# Fitting a two-helix minibinder to CpoB

CpoB is a cell division coordinator from Pseudomonadota. The site considered here is mostly helical, combining a stretch rich in hydrophobic side chains near the start of the sequence with aromatic and charged residues farther along.

Target sequence: MKLKRFPFIIILAHLLGCGAYESQLNDSIEVHNQGIESRVNALEEEVNQLKEELSQMSIKNIENESLITKEESEKKVKSSHSQNAKEDFESSFELLRKGDYVSAEVALRDYIESFPQATYTDDAKFWLAESLYAQAKFSEALEIFNQIIDQYPDSEKMMESILKSGFSHQELGDLKTAKAIFQRVIREFPNSSASSLASERLNKIGQ

The binder has 73 residues arranged in two helices, and starts as: MTPEQRARVRELLRQYEEQAQAYIRSLQEMLEAVRRNPGPEATIALLADVEGNREALEELDRRIQAILEEARR

A model of the two together, with the target as the first chain:
């Protein structure tokens, strides 16, 4: 699904200076909004092309590269639900790939409830939190990221969960905690993409 | 507009500008990262960042428009 066209951008300084300058204010707002809107529209068009490519990516390619290995691990468990667990996780991930975060949230909660000891459970929690984050449900996303941090110390998603807990705190206005988390990411995971993102976010908070 | 409404709009507009820059940054970060071919999982995570920033920006816009409607009567 394509991103919705960007709504009207309001310029703080011009709106707060109301009075006899209404015509000049309207013209200045319109010019500034056109510049910002043009940049946003160009970026969104490129992102929409990438979303379309991701959506059209065959499930076969995903299975051949990531899920085939997990299927072999599940066969060793000899569970009567091992094929269903793979199919349910794959279906949940397909919803994520299409940007249907509401349906992905529902499917991932059901997956975790149905397969609490499956190979993918920490991954399923991570993607549940991402689905909530994409819906701007930052408090709920934060709760799940913290569960991963606290309960899965060996998770491959540990670094990203710590970083996203910082992002979530930032969106919730808890800048003191967000700053501390970004400093932690920089110290514990130097030379990572996460440390680069943490540094950028920390600079914005320090201003 | 009442002084209270003016103060709320000023603060919401400040937050809106910050969130708009965050949205633009998340779009640019995503496009730059995808050029390195990070794989479908990393791309989905980057899209989640973009979508969350967009939804937060749209919520701020809705709140500002509600106050402006009240002020017009």
């Amino acid at each position: 699904m394509k991103l919705k066209r960007f709504p009207f951008i309001i310029i703080l300084a011009h709106l707060l200076g109301c009075g006899a300058y209404e015509s000049q204010l309207n013209d200045s707002i319109e010019v500034h909004n056109q510049g910002i809107e043009s940049r946003v529209n160009a970026l969104e068009e490129e992102v929409n092309q990438l979303k379309e490519e991701l959506s059209q990516m065959s499930i076969k390619n995903i299975e051949n590269e990531s899920l085939i290995t997990k299927e072999e691990s599940e066969k060793k468990v000899k569970s009567s639900h091992s094929q269903n667990a793979k199919e349910d996780f794959e279906s949940s991930f397909e919803l994520l790939r299409k940007g249907d975060y509401v349906s992905a949230e529902v499917a991932l909660r059901d997956y975790i409830e149905s397969f609490p000891q499956a190979t993918y459970t920490d991954d399923a929690k991570f993607w549940l939190a991402e689905s909530l984050y994409a819906q701007a449900k930052f408090s709920e996303a934060l709760e799940i990221f913290n569960q991963i941090i606290d309960q899965y110390p060996d998770s491959e998603k540990m670094m990203e969960s710590i970083l996203k807990s910082g992002f979530s705190h930032q969106e919730l206005g808890d800048l003191k905690t967000a700053k501390a988390i970004f400093q932690r990411v920089i110290r514990e995971f130097p030379n990572s993409s996460a440390s680069s993102l943490a540094s950028e976010r920390l600079n914005k908070i320090g201003q | 507009m009442t002084p209270e409404q003016r103060a709320r709009v000023r603060e919401l507009l400040r937050q809106y500008e910050e969130q708009a820059q965050a949205y633009i940054r998340s779009l640019q970060e995503m496009l730059e990262a995808v050029r390195r071919n990070p794989g479908p999982e990393a791309t989905i995570a980057l899209l989640a960042d973009v979508e969350g920033n967009r939804e937060a920006l749209e919520e701020l816009d809705r709140r500002i428009q509600a106050i402006l409607e009240e002020a017009r009567r």

All structures and shifts in binding described here come from computation, with nothing measured at the bench. Each candidate changes the binder and is compared with the current lead, the best design up to that point.

## Positions along both helices

The first candidate combines p.Arg10Glu and p.Pro40Glu, and computed binding goes up sharply. In the first helix, Glu10 hydrogen-bonds to target Tyr21, where arginine has no steady partner. In the second, Glu40 replaces a proline that grazes target Leu54 and forms a salt bridge with target Arg97. Either pairing could help, and the pose also shifts. Both changes enter the current lead.

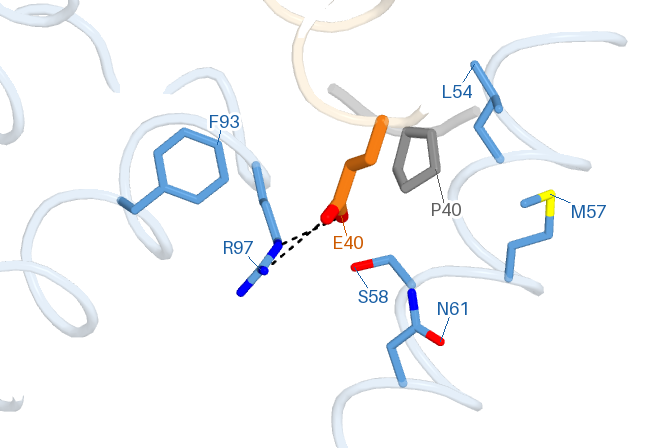
p.Pro40Glu near target Leu54 and Arg97, with the old side chain gray, the new one orange and target residues blue. Dashes in these pictures mark polar contacts in a single prediction; the description keeps to bonds found in a majority of the models.

With p.Glu29Arg, the binder is predicted to bind more weakly. This first-helix position still rests on target Leu197, but trades its salt bridge to target Arg201 for one to neighboring Glu200 as the pose shifts. Repulsion from Arg201 may outweigh the new attraction, and glutamate stays.

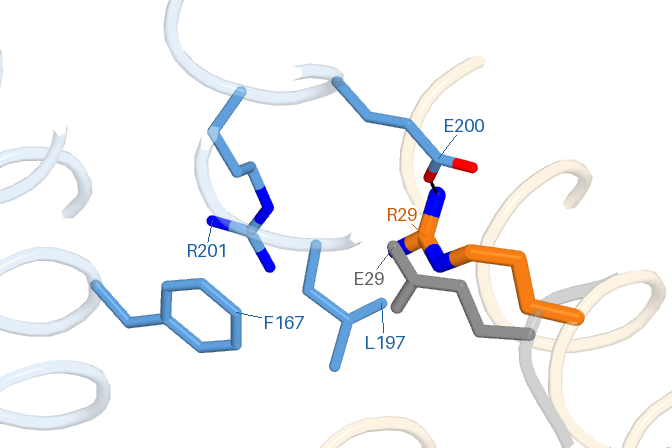
p.Glu29Arg beside target Leu197, Glu200 and Arg201.

Late in the second helix, p.Leu68Phe ranks lower and is dropped. Neither side chain holds a steady target contact in this comparison. The binder moves and its Arg35 gains a salt bridge to target Glu46, which leaves the decline unexplained.

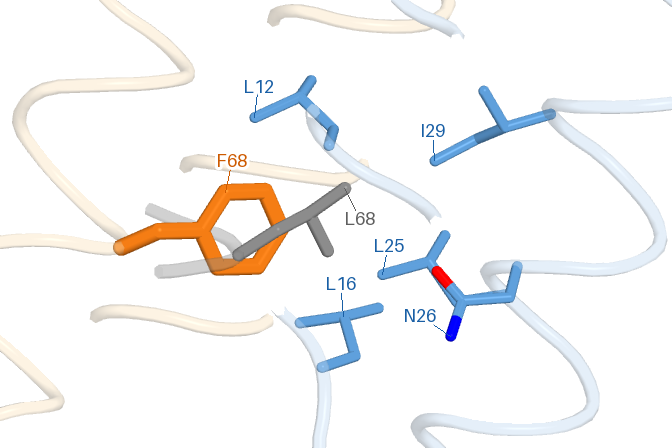
p.Leu68Phe with target Leu12, Leu16 and Leu25.

Computed binding goes up with p.Ala20Leu, in the first helix. Alanine touches only target Ile36, while leucine also reaches target Phe6, plausibly filling hydrophobic space. The pose adjusts, bringing binder Leu13 against target Phe8 and Leu12, and binder Ile64 against that same Phe8. This candidate becomes the current lead.

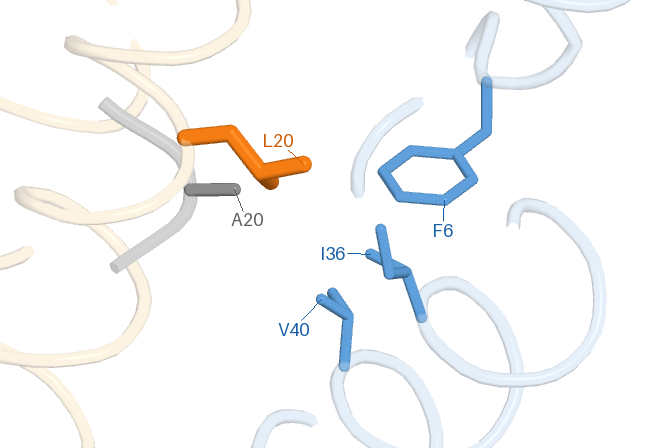
p.Ala20Leu among target Phe6, Ile36 and Val40.

## The face of the second helix

The p.Glu51Ile candidate ranks far lower and is set aside. Binder Glu51 forms a salt bridge with target Lys51 and lies against target Tyr101 and Ala134. Isoleucine cannot pair with the lysine's charge, a likely cost, though the variant has no reliable modelled pose in which to check this.

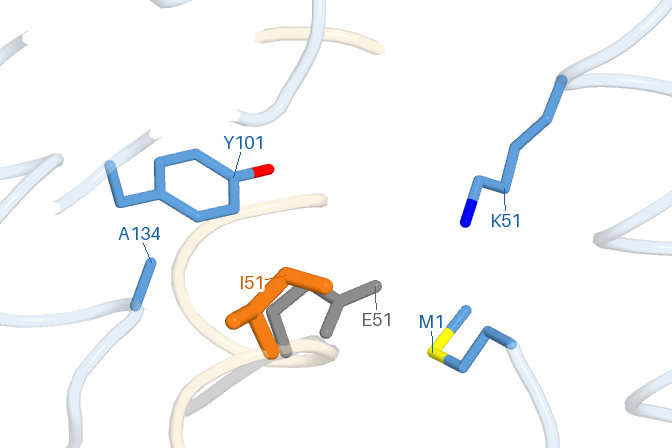
p.Glu51Ile overlaid on the earlier pose, near target Lys51, Tyr101 and Ala134.

Together, p.Ala42Leu and p.Glu55Ala leave computed binding about level, and neither is kept. Position 42 has no steady partner either way. Glu55 rests against target Gln135 and Ala136, which alanine only brushes, so that packing seems dispensable unless the changes offset each other.

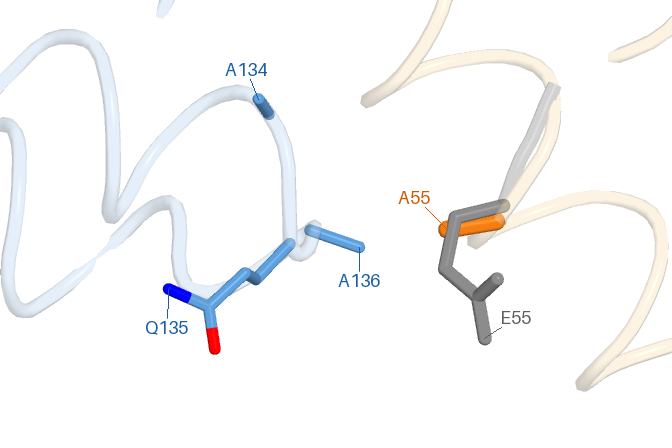
p.Glu55Ala beside target Ala134, Gln135 and Ala136.

After p.Ile44Glu, computed binding goes down steeply, so isoleucine stays. It nestles against target Phe93, Arg97 and Trp127, whereas the glutamate variant cannot be placed with confidence. Even with an arginine nearby, burying a carboxylate against aromatic rings is probably costly.

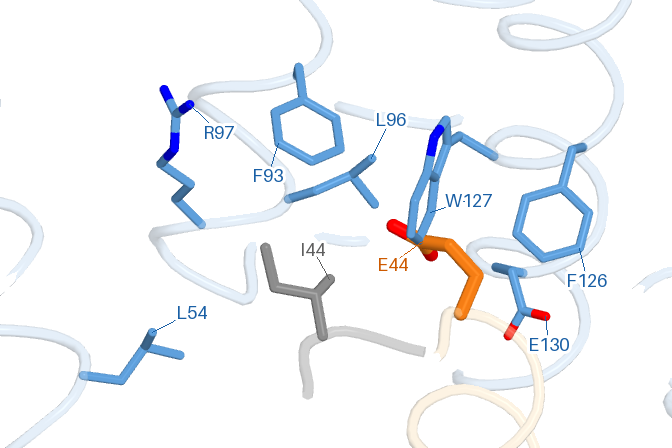
p.Ile44Glu superimposed on the earlier pose, with target Phe93, Arg97 and Trp127.

A binder carrying p.Ile64Pro is predicted to bind more weakly and is passed over. Proline keeps the contact with target Phe8 and adds target Ile11, while binder Glu55 leaves target Gln135. The trouble may lie in the backbone, since proline lacks the amide hydrogen that helps hold a helix together.

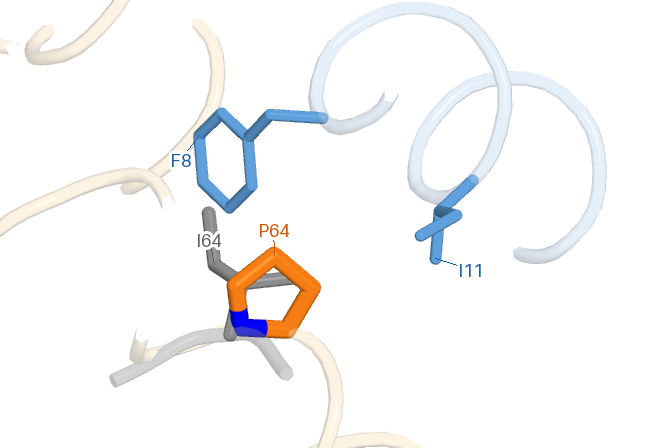
p.Ile64Pro next to target Phe8 and Ile11.

Next, p.Val50Tyr ranks much lower and is discarded. Valine has no steady target contact, while tyrosine reaches target Glu44 and Val47. However, binder Tyr23 and Met30 lose their packing on those same residues, suggesting that the ring crowds out its neighbors.

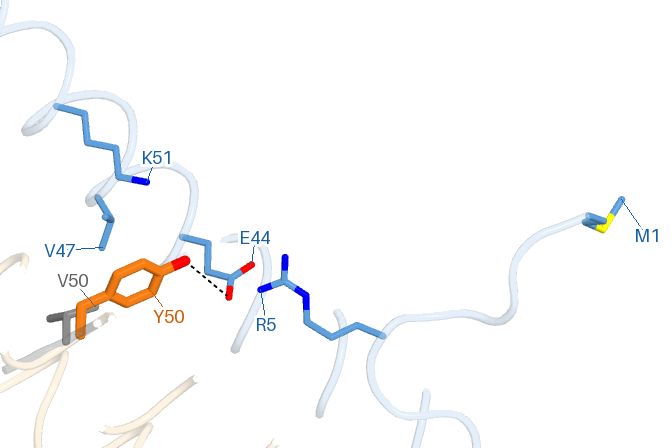
p.Val50Tyr with target Glu44, Val47 and Lys51.

## Either side of the turn between the helices

Computed binding goes down a long way with p.Leu31Phe, which is not kept. Late in the first helix, Leu31 fits among target Leu43, Glu46, Val47 and Leu50. The variant yields no dependable pose; perhaps a rigid ring is too bulky for this space, despite being hydrophobic.

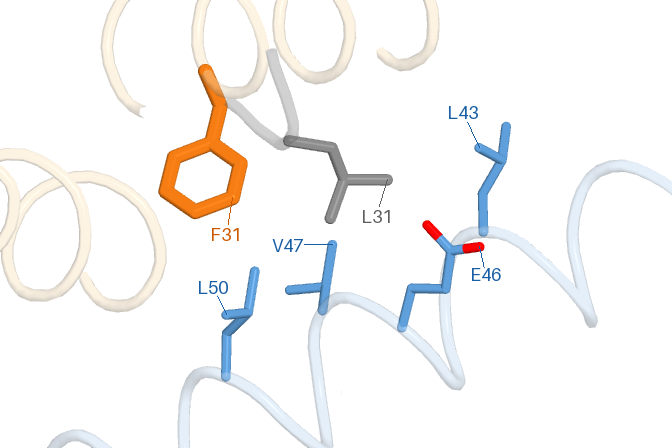
p.Leu31Phe laid onto the earlier pose, among target Leu43, Glu46, Val47 and Leu50.

The pair p.Glu29Gln and p.Asp61Tyr ranks lower, leaving the current lead in place. Gln29 hydrogen-bonds to target Glu200 but gives up the salt bridge to target Arg201. In the second helix, Tyr61 loses aspartate's contact with target Arg5, and elsewhere binder Leu13 leaves target Phe8. The decline echoes the arginine variant at position 29, although either change could be responsible here.

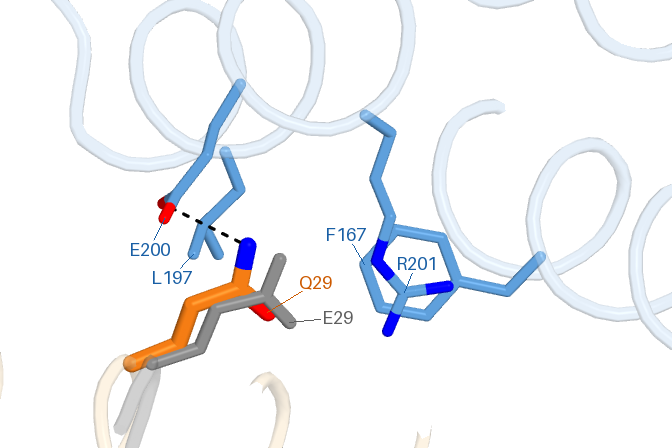
p.Glu29Gln near target Leu197, Glu200 and Arg201.

Early in the second helix, p.Glu41Asn gives a candidate predicted to bind far more weakly, and glutamate is retained. Asparagine still touches target Trp127 but loses the salt bridge to target Lys157. That charge pair looks important, though the pose also shifts and binder Met30 parts from target Val47.

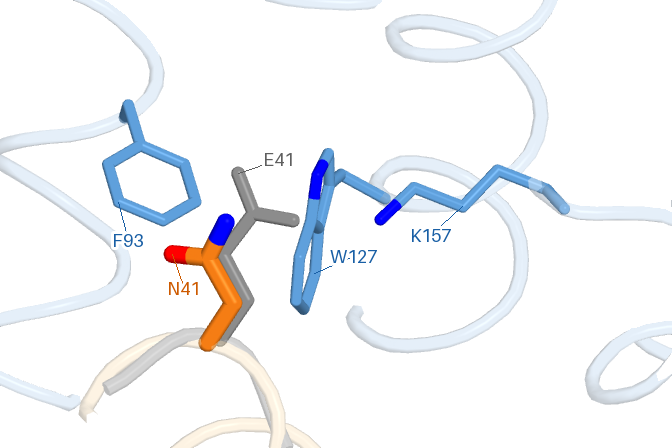
p.Glu41Asn with target Phe93, Trp127 and Lys157.

Back in the first helix, p.Leu27Tyr ranks far lower and is rejected. Both side chains meet target Leu43 and Val47. With tyrosine, however, binder Tyr23 loses its hydrogen bond and packing with target Glu44, and binder Glu29 loses its bridge to target Arg201. The extra bulk apparently disturbs the wider interface.

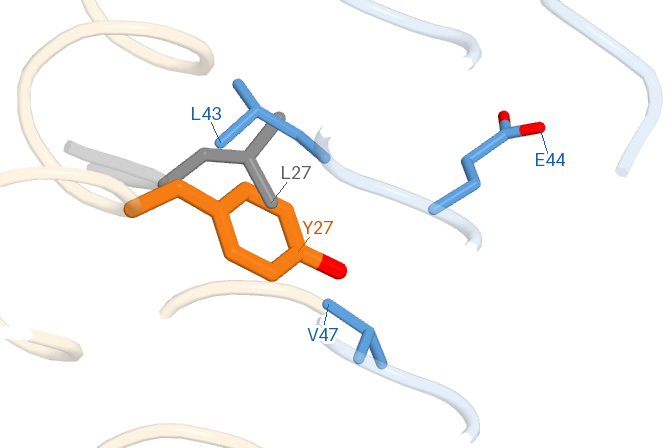
p.Leu27Tyr beside target Leu43, Glu44 and Val47.

## Around the middle of the second helix

Combining p.Glu32Lys with p.Gly52Met sends computed binding sharply down, and neither carries forward. In the current lead, first-helix Glu32 sits near the like charge of target Glu200, while Gly52 makes a backbone-to-backbone hydrogen bond with target Ala134. Lysine might ease the repulsion, but methionine could obstruct that close approach. Without a trustworthy pose or separate variants, the cause remains open.

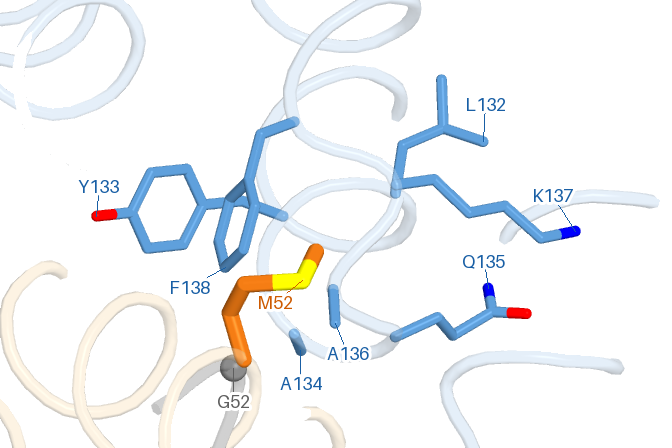
p.Gly52Met overlaid on the earlier pose, near target Tyr133, Ala134 and Phe138.

The candidate with p.Thr43Ile and p.Gly52Gln also ranks far lower and is dropped. Its placement is uncertain, and the original Thr43 has no steady target partner. Glycine's replacement is common to this pair and the previous one, which suggests little room beside target Ala134 without proving it.

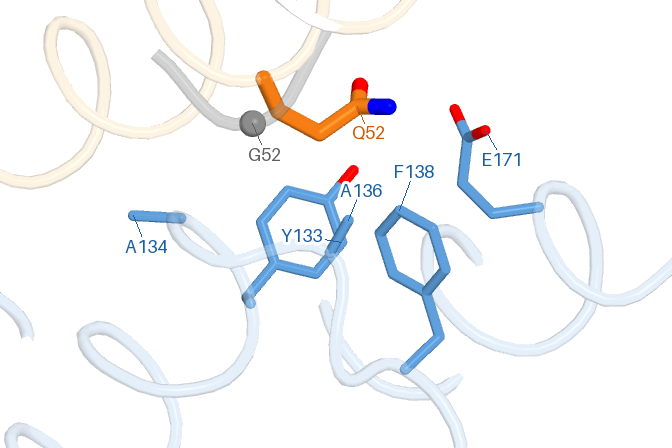
p.Gly52Gln with target Tyr133, Ala134 and Phe138.

With p.Leu47Met and p.Ile64His, the binder is predicted to bind much more weakly, so the current lead stands. Met47 keeps target Lys51 and adds target Val47, while His64 keeps target Phe8 and adds target Ile11. These gains do not explain the result. Methionine's flexibility or histidine's polarity in a hydrophobic patch might contribute.

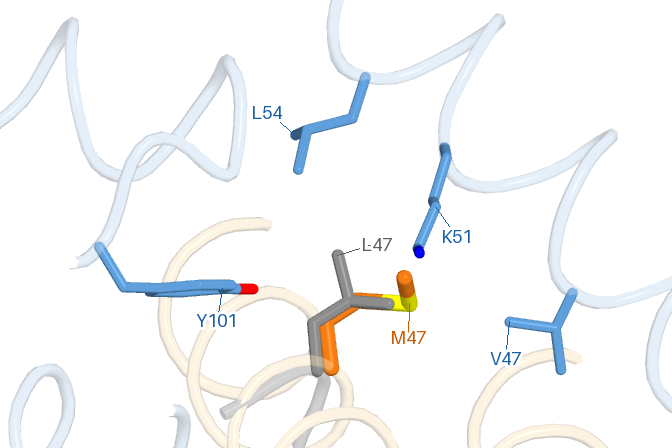
p.Leu47Met among target Val47, Lys51, Leu54 and Tyr101.

## The edges of the interface

Near the start of the first helix, p.Arg6Met leaves computed binding essentially unchanged and is not adopted. Arginine hydrogen-bonds to the backbone of target Leu15 and leans on target Leu16, whereas methionine only skims Leu15. Binder Met30 and Ile64 also lose their contacts with target Val47 and Phe8, respectively, apparently at little net cost.

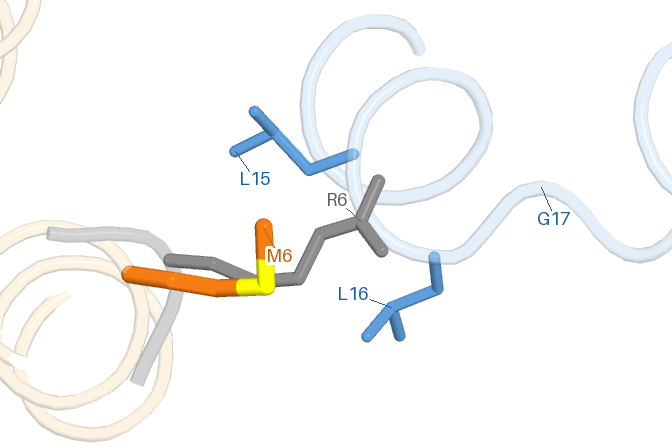
p.Arg6Met beside target Leu15, Leu16 and Gly17.

Pairing p.Glu40Gln with p.Ile64Trp produces a candidate that ranks far lower, and neither is kept. Gln40 stays against target Leu54 but loses both packing and salt bridge with target Arg97. Trp64 extends from target Phe8 onto target Ile11 and Leu12. The lost charge, the added bulk or both could account for the drop.

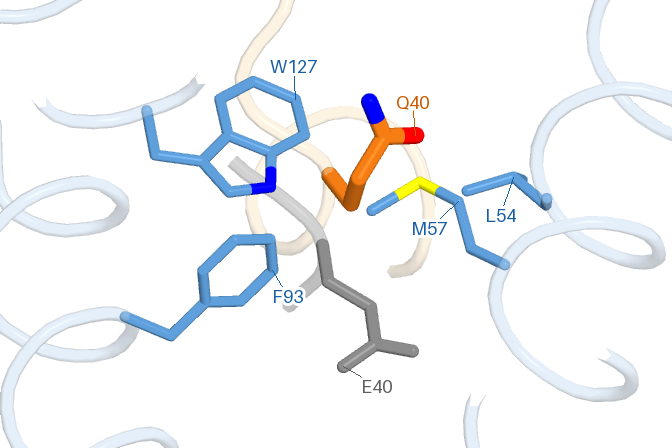
p.Glu40Gln with the old binder laid onto the new pose, near target Leu54, Phe93 and Trp127.

## The interface as a whole

The best design carries p.Arg10Glu, p.Ala20Leu and p.Pro40Glu, and is predicted to bind far more tightly than the start.

Final sequence: MTPEQRARVEELLRQYEEQLQAYIRSLQEMLEAVRRNPGEEATIALLADVEGNREALEELDRRIQAILEEARR

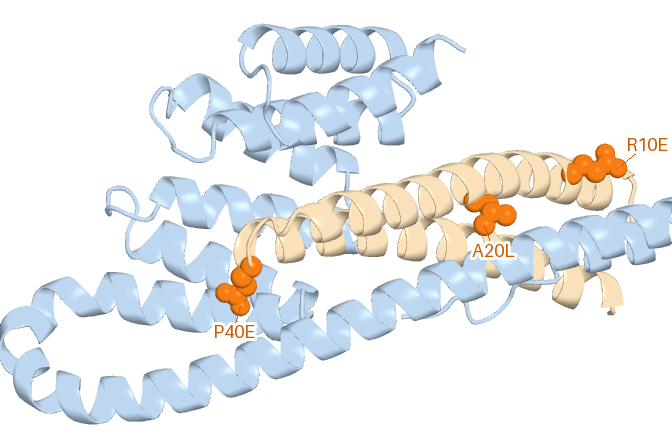
The final complex, with the target pale blue, the binder pale orange and side chains that differ from the start as orange spheres.

The predictions favor medium-sized aliphatic side chains on CpoB's hydrophobic patches. Binder Leu20 reaches target Phe6 and Ile36, binder Leu27 and Leu31 cover target Leu43 and Val47, and binder Ile44 sits against target Phe93 and Trp127.

Around that packing, they favor glutamates at binder positions 29, 41 and 51, facing target Arg201, Lys157 and Lys51, respectively. Binder Glu40 opposite target Arg97 and binder Gly52 against target Ala134 also look worth keeping, although their evidence comes only from paired changes.

The predictions argue against aromatic rings at binder positions 27, 31, 50 and 68, an acid at 44, proline at 64, and neutralizing or reversing those glutamates. Position 6, and possibly 42 and 55, allow more freedom. Several candidates touch more target residues yet rank lower, so side chains of matching size and charge appear to serve better here than extra reach alone.